# Redesigning a minibinder for a Herpetosiphon phosphoribosyltransferase

The target is a phosphoribosyltransferase from Herpetosiphon.

Target sequence: MINRLWNSLLDLVYPPRCYSCGKAGTQFCPACFAECIPLTPPQRPQPLAANSPLERALGIYPFQGSLRAAIHAFKYQNAHPLAQILAPLLFDFCAWNDVVLMPVPLHGVRKRERGYNQAELLARHLAKAWQLPLSTDLQRVRATEHQVGQQAQARASNVAGAFAWRGQQPAPNHVLLIDDVLTTGSTFEACASALIAAGSTAVEGLALAKAVIKPAPPLDSPE

Starting binder sequence: MPKFKSAREELEFILKLLRENGGSPYIIMVIEQTLESDDPKLIRAVLNNLKLIGYRRYYFRRR

Folding the sequences together gives this model.
């Protein structure tokens, strides 16, 4: 109680600054918010291989501009309050009504470095807004912590077998995985494989932002 | 839905609905700061973005 009053007074002297542009008065200012324009519906799905364990993976916003800066602060600058700012960007994009939300788990080392799992904070806000259940029982299994070669191989994007269901009951039938950024979808696929092995029948992924690739050259291009 | 004479009027209407319906505190603050700026370009940009992201989640109950 006293700390909340004191923090309010400190904000009058040391106002919060926008994590994107530095403007005083807010952690993500209106101009930077207005830059966050969702992808059109055809651009949201990530292409997946035919044998992918995922039903689909979606990213709602392009990973660029002010949103890229805000996500970077969310990951690396102890910007816990950004969860309640960024999660509402997803609120109106719910297409699910009988899924269990699950954050993509963060490895214990990285969680200690950040102090939180950003995907978990997003998922908790979405679960409240969408009135859907949440589980955090999908966990990242530590590679043997003593193998330096294993860590180097994980940097080479070998995420197979990195996740395990640790719930007391079989994994829910239909799961929506939550993460902040979608690139290739390999992390979602590894999570999905673990969930299917544990009893899930359908797994989808949803990320706040998606890495956007440039269009392929025209077919008549020499390349 | 009401017709509005300006982007400012439309944003003020959205603010009223959000306050009355328990809307996101962050979105309420964004609109408040936008209106306080009295910057027509910012008012238009924020209004347009709210329309794109579907602000109705913020003042209508979902079923």
């Amino acid at each position: 109680m006293i700390n909340r009053l004191w923090n309010s007074l400190l904000d009058l002297v040391y106002p919060p600054r926008c994590y994107s542009c530095g403007k005083a008065g807010t952690q993500f200012c209106p101009a930077c918010f207005a830059e966050c324009i969702p992808l059109t519906p055809p651009q949201r799905p990530q292409p997946l291989a035919a044998n992918s364990p995922l039903e689909r993976a979606l990213g709602i916003y392009p990973f660029q501009g002010s949103l890229r800066a805000a996500i970077h602060a969310f990951k690396y600058q102890n910007a816990h309050p950004l969860a309640q700012i960024l999660a509402p960007l997803l609120f109106d994009f719910c297409a699910w009504n009988d899924v269990v939300l699950m954050p993509v788990p963060l490895h214990g080392v990285r969680k200690r470095e950040r102090g939180y799992n950003q995907a978990e904070l997003l998922a908790r806000h979405l679960a409240k807004a969408w009135q859907l259940p949440l589980s955090t029982d999908l966990q990242r299994v530590r590679a043997t912590e003593h193998q330096v070669g294993q860590q180097a191989q994980a940097r080479a994007s070998n995420v197979a077998g990195a996740f395990a269901w640790r719930g007391q009951q079989p994994a829910p039938n239909h799961v929506l995985l939550i993460d902040d950024v979608l690139t290739t979808g390999s992390t979602f696929e590894a999570c999905a494989s673990a969930l299917i092995a544990a009893g899930s029948t359908a797994v989808e992924g949803l990320a706040l932002a998606k890495a956007v690739i440039k269009p392929a050259p025209p077919l008549d291009s020499p390349e | 839905m009401p017709k509005f004479k300006s982007a400012r009027e439309e944003l003020e209407f959205i603010l009223k609905l959000l306050r009355e319906n328990g809307g996101s505190p962050y979105i309420i603050m964004v609109i408040e700061q936008t209106l306080e700026s009295d910057d027509p370009k910012l008012i238009r940009a924020v209004l347009n973005n709210l329309k794109l992201i579907g602000y109705r989640r913020y003042y209508f109950r979902r079923r």

All structures and outcomes here are computed predictions, not measurements, and real binding may differ.

## The binder's third helix and tail

Q: The binder's N49, in helix 3, lies against the target's F33 and A34 and hydrogen bonds to the target backbone at F33 and C36. Is N49Y worth synthesizing for tighter binding?

A: No, it is predicted to bind far worse, and the starting sequence remains the working design. The variant has no reliable placement on the target. A tyrosine ring is probably too bulky for a position so close to the target's backbone.

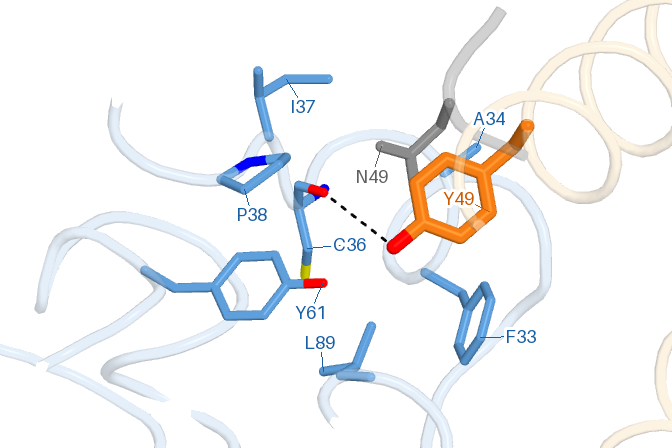
N49Y near the target's F33, A34 and C36, with the old side chain gray, the new one orange and target residues blue. Throughout, dashed lines are the polar contacts of just the one model drawn; the discussion ignores those that don't recur across predictions.

Q: Y58, in the binder's tail, rests against the target's P88 and F91 and hydrogen bonds to the backbone of P88. Would you expect Y58M to loosen the binder's hold?

A: No, the predicted hold tightens, and Y58M joins the working design. Methionine only grazes P88 and F91, while the binder's R62 gains contact with the target's Q131. The thinner local contacts don't explain the gain, though a flexible side chain may let the tail settle better.

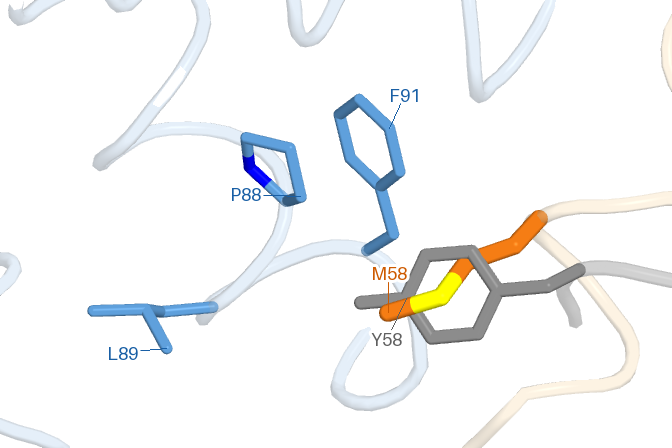
Y58M beside the target's P88, L89 and F91.

## The helices around the target's F33

Q: The binder's S24 brushes the target's Q84 and P88. Its Y26 touches the target's F28, F33 and I85 and hydrogen bonds to the F28 backbone. How does S24P with Y26H rate: helps, hurts or neutral?

A: It helps in the prediction, and both substitutions are carried forward. P24 sits against P88, while H26 gives up F33 but keeps the other contacts. Elsewhere, the binder's V46 reaches F33 and its R56 backbone bonds to the target's D92, while its L52 and R62 leave the target's I37 and Q131, respectively. Proline may stiffen the loop entering helix 2, but neither substitution can be credited alone.

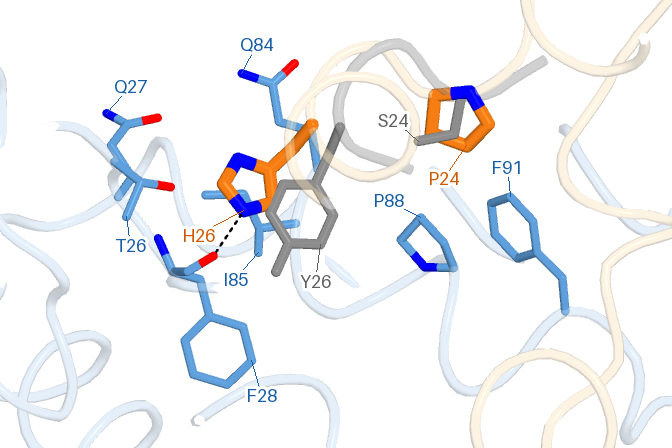
S24P and Y26H with the target's F28, Q84, I85 and P88.

Q: The binder's I53 nestles among the target's F33, P38 and Y61. If tighter binding is the goal, is I53A worth making?

A: No, computed binding is much worse, so I53 stays. Alanine touches only the target's F93. The binder's P24 picks up the target's F91, but its R57 loses F91, and its R56 and R57 lose their backbone bonds to the target's D92. Isoleucine likely fills a hydrophobic hollow and helps position the tail.

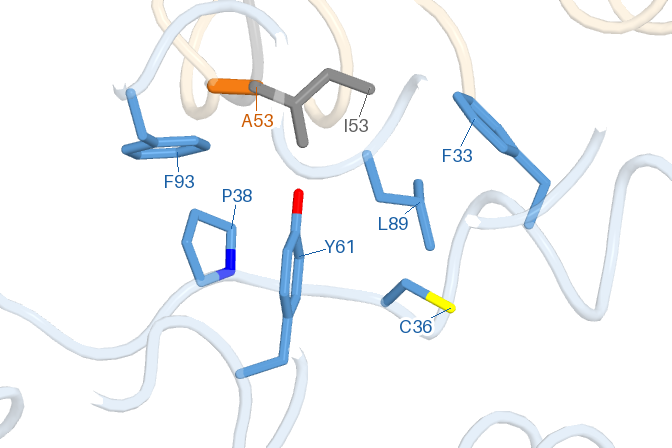
I53A among the target's F33, P38, Y61 and F93.

Q: The binder's N49 still touches the target's F33 and A34 and bonds to the target backbone at F33 and C36. Should N49T be expected to loosen the grip?

A: No, the modelled grip is tighter, and N49T enters the working design. Threonine still touches F33 and A34 but bonds to the A34 backbone instead, and the binder's L52 regains the target's I37. Given the tyrosine result, this spot seems to suit a compact hydrogen bond donor, and threonine also brings a methyl group for nonpolar contact.

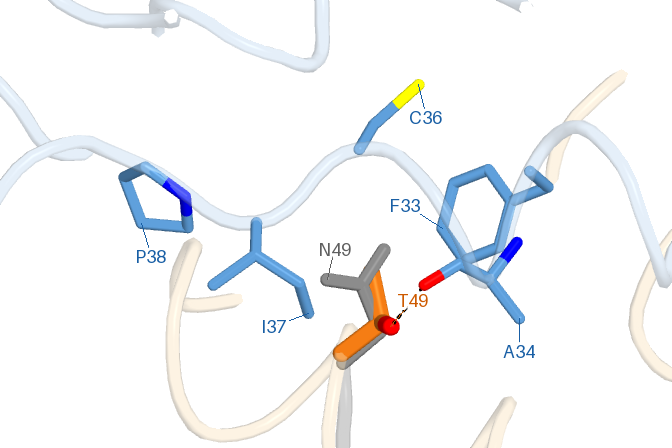
N49T beside the target's F33, A34, C36 and I37.

## Around the target's P30, P38 and D92, and farther out

Q: The binder's L52 leans on the target's I37 and P38, and its Y55 backbone bonds to the target's D92. Does L52A with Y55V help, hurt or make no difference?

A: The pair is predicted to be neutral and is not kept. A52 retains only P38, the binder's T49 takes up contact with I37, and V55 preserves the backbone bond. The new contact may offset the lost one.

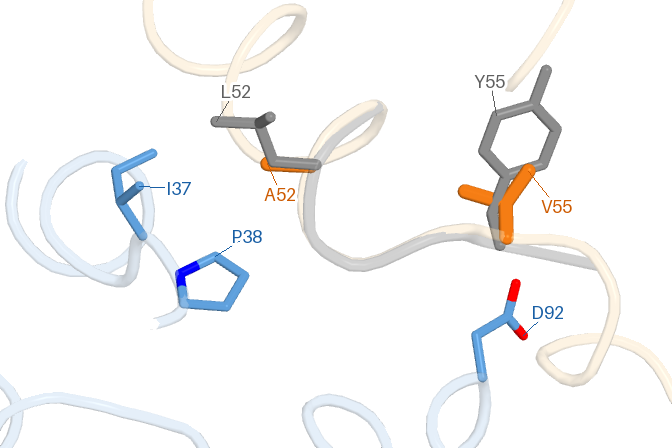
L52A and Y55V with the target's I37, P38 and D92.

Q: T34, in the binder's helix 2, only skims the target's P30. Is T34K a good candidate to synthesize for tighter binding?

A: No, it is expected to bind far worse, and T34 stays. No dependable complex emerges. The long, charged lysine may be hard to accommodate near P30, though threonine's faint contact doesn't explain so large a loss.

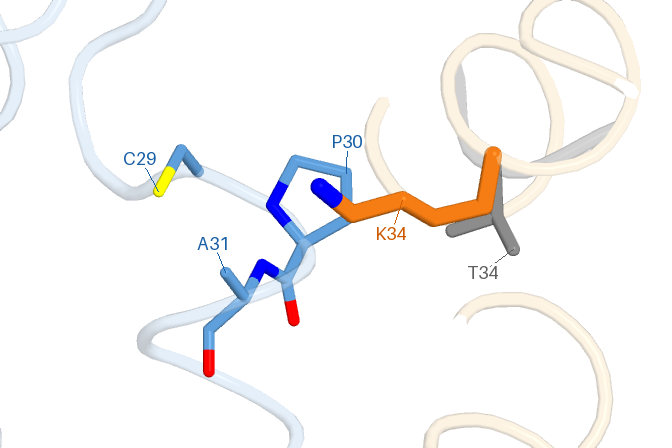
T34K laid onto the earlier design's pose, near the target's C29, P30 and A31.

Q: The binder's Y55 meets the target's D92 through a backbone hydrogen bond. Would you expect Y55V alone to weaken the hold?

A: No, the computed hold is about the same, and the working design keeps Y55. Valine makes the same bond, which plausibly explains the tolerance, since that bond needs no tyrosine ring.

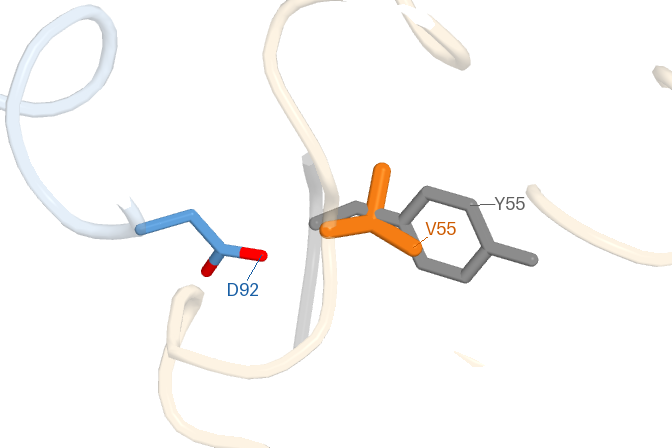
Y55V next to the target's D92.

Q: This trial returns to the binder's T34 and its glancing contact with the target's P30. How does T34L rate: helpful, harmful or neutral?

A: It is very harmful in the prediction and is dropped. Again the binder has no trustworthy placement. Leucine is uncharged, so charge alone cannot explain both results here. The position may need threonine's small size or its hydroxyl group.

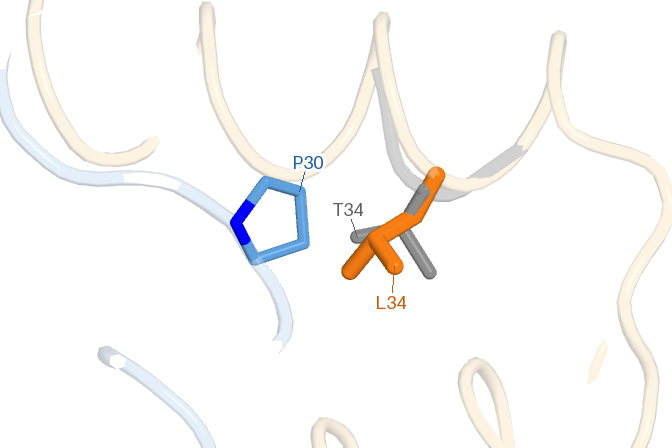
T34L laid onto the earlier design's pose, beside the target's P30.

Q: P40, in the binder's helix 3, has no lasting contact with the target. Is P40E worth synthesizing to gain affinity?

A: Probably not, as predicted binding looks unchanged, and P40 stays. Glutamate finds no steady partner either, so the position is likely too far from the target to contribute.

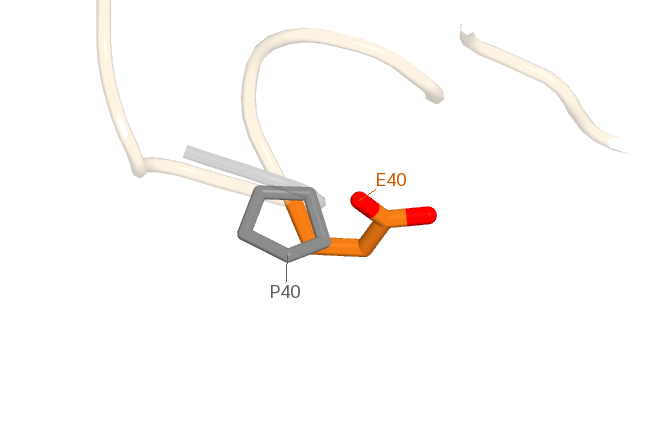
P40E, with no target residue close enough to be drawn.

Q: The binder's K16, in helix 1, makes no consistent target contact, while its L52 touches the target's I37 and P38. Would K16R with L52A be expected to loosen the hold?

A: No, the modelled hold is essentially unchanged, and neither is adopted. R16 stays out of the interface and A52 keeps P38. The binder's T49 gains I37 as its I53 loses P38, shifts that may roughly cancel.

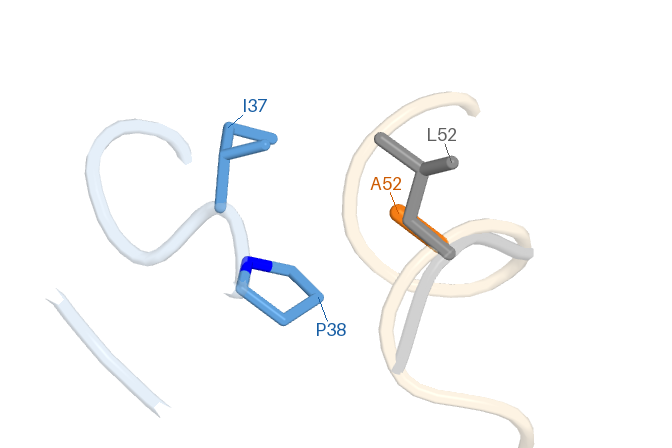
L52A with the target's I37 and P38.

Q: How does L52A rate by itself, trimming the binder side chain that covers the target's I37 and P38: helps, hurts or neutral?

A: It is computed to be neutral, so L52 remains. Again alanine holds P38, the binder's T49 reaches I37 and its I53 leaves P38. Leucine's extra bulk appears dispensable, unlike that of the isoleucine next door.

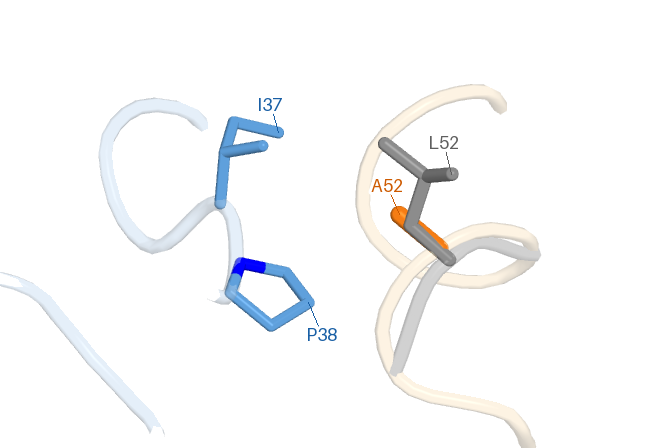
L52A beside the target's I37 and P38.

Q: D38, in the loop between the binder's helices 2 and 3, does not steadily touch the target. Is D38G worth making for a tighter binder?

A: Probably not, since expected binding is about level, and the substitution is left out. Glycine makes no steady contact either, suggesting that the interface depends little on this side chain or its charge.

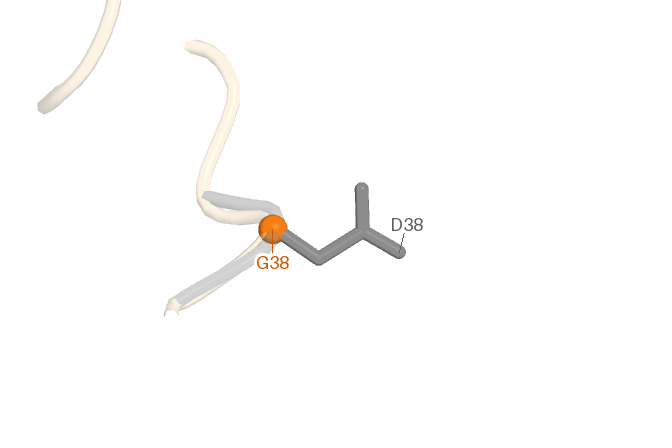
D38G, with no target residue near enough to show.

Q: Would you expect L52V to slacken the grip, given that the binder's leucine spans the target's I37 and P38?

A: No, the predicted grip is much the same, and the working design is unchanged. Valine keeps P38 while the binder's T49 picks up I37. As with alanine, a smaller nonpolar residue seems sufficient.

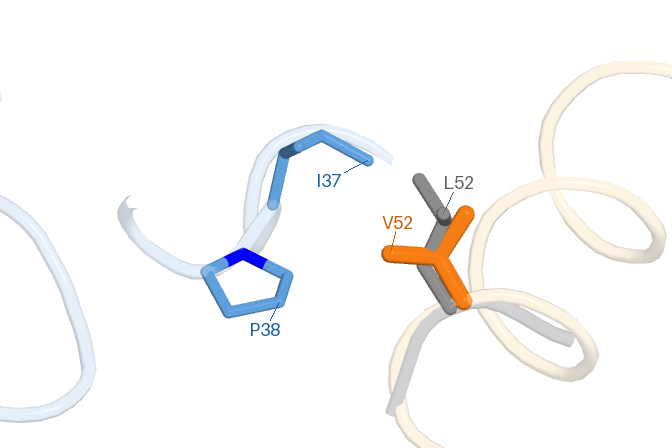
L52V near the target's I37 and P38.

Q: The binder's S6 has no regular target contact, and its L52 lies over the target's I37 and P38. Is S6T with L52A helpful, harmful or neutral?

A: It is neutral in the prediction, and neither is carried forward. T6 stays clear of the target and A52 keeps P38. The binder's T49 again gains I37 and its I53 loses P38, while its H26 adds the target's Q27. The result matches L52A alone, so S6T probably matters little.

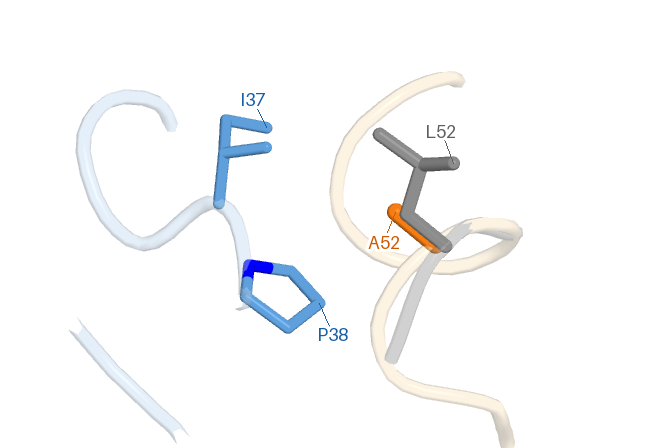
L52A shown against the target's I37 and P38.

## The binder's helical face and adjoining tail

Q: L50, in the binder's helix 3, presses against the target's F33. Does L50K merit synthesis if the aim is tighter binding?

A: No, predicted binding is far worse, and L50 is retained. The variant cannot be placed with confidence. Lysine would probably bury a charge in hydrophobic surroundings, giving up water without gaining a partner.

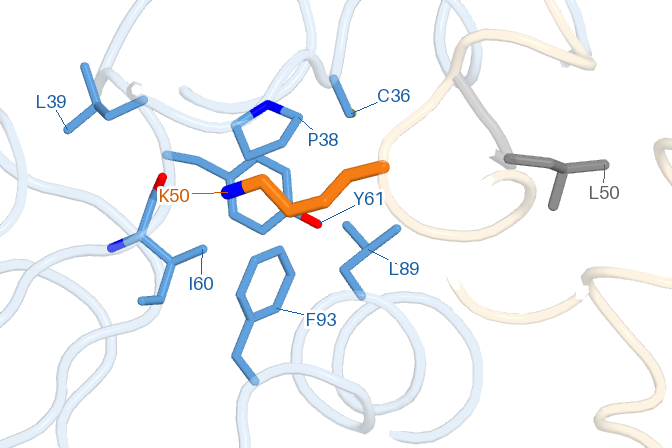
L50K laid onto the earlier design's pose, near the target's C36, P38, Y61, L89 and F93.

Q: The binder's M29 lightly touches the target's T26, and its R56 backbone bonds to the target's D92. Would you expect M29Q with R56Y to loosen the hold?

A: Yes, the computed hold is far looser, and both are discarded. Neither new residue keeps a steady target contact, and the binder's R57 loses the target's F91 and D92, backbone bond included. A displaced tail is a plausible cause, but this trial cannot separate the two substitutions.

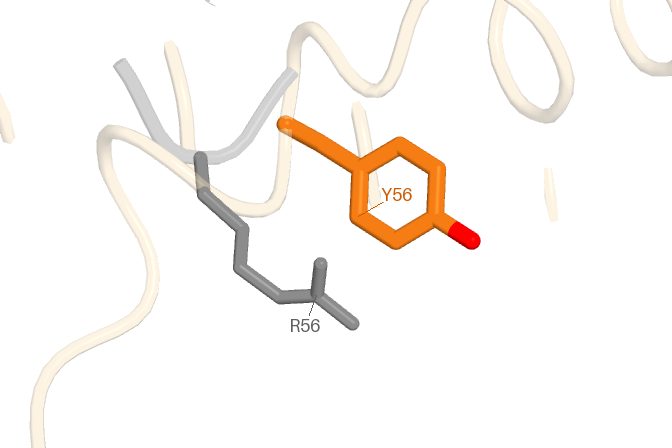
R56Y with the old binder laid onto the new pose and no target residue close enough to be drawn.

Q: In the working design, H26 now rests on the target's Q84 and I85, and L42 on the target's P30 and A31. Does H26E with L42V help, hurt or leave things level?

A: It is predicted to hurt badly, and neither is kept. No convincing bound arrangement appears. Glutamate may sit poorly against the nonpolar I85, or valine may fall short of P30 and A31, and either or both could be responsible.

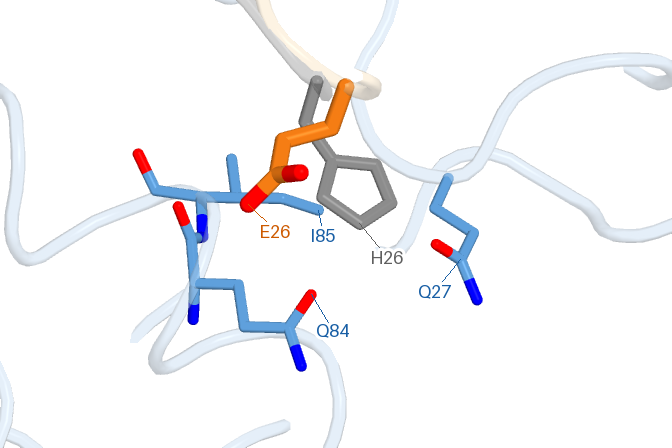
H26E laid onto the earlier design's pose, beside the target's Q27, Q84 and I85.

## The whole interface

The best design carries S24P, Y26H, N49T and Y58M. It is predicted to bind far better than the start, with a confidently modelled interface.

Final binder sequence: MPKFKSAREELEFILKLLRENGGPPHIIMVIEQTLESDDPKLIRAVLNTLKLIGYRRMYFRRR

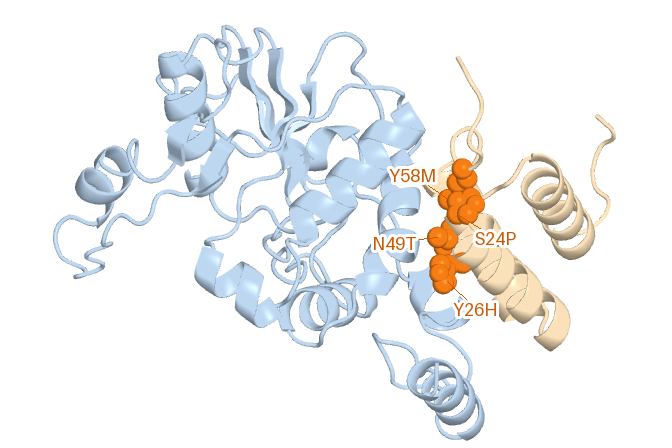
The final complex, with the target pale blue, the binder pale orange and side chains that differ from the start as orange spheres.

The predictions favor a hydrophobic face around the target's F33 and P30, supplied by the binder's I27, V30, L42, V46, L50 and I53. Position 53 appears to need bulk, and position 50 a nonpolar side chain. At binder position 49, a compact hydrogen bond donor fares best, with threonine ahead of asparagine. Proline at 24 and histidine at 26 are favored as a pair, facing the target's Q84, I85 and P88.

They also favor a tail that lies along the target, with the backbone of binder residues 55 to 57 bonding to the target's D92, and the binder's R57 against the target's F91, D92 and C94. Methionine is preferred to tyrosine at binder position 58. Position 52 tolerates alanine or valine and position 55 tolerates valine, while the substitutions tried at 6, 16, 38 and 40 offer no evident gain.

In the binder, the predictions argue against tyrosine at 49, lysine at 50, alanine at 53, and lysine or leucine at 34, as well as the pairs M29Q with R56Y and H26E with L42V.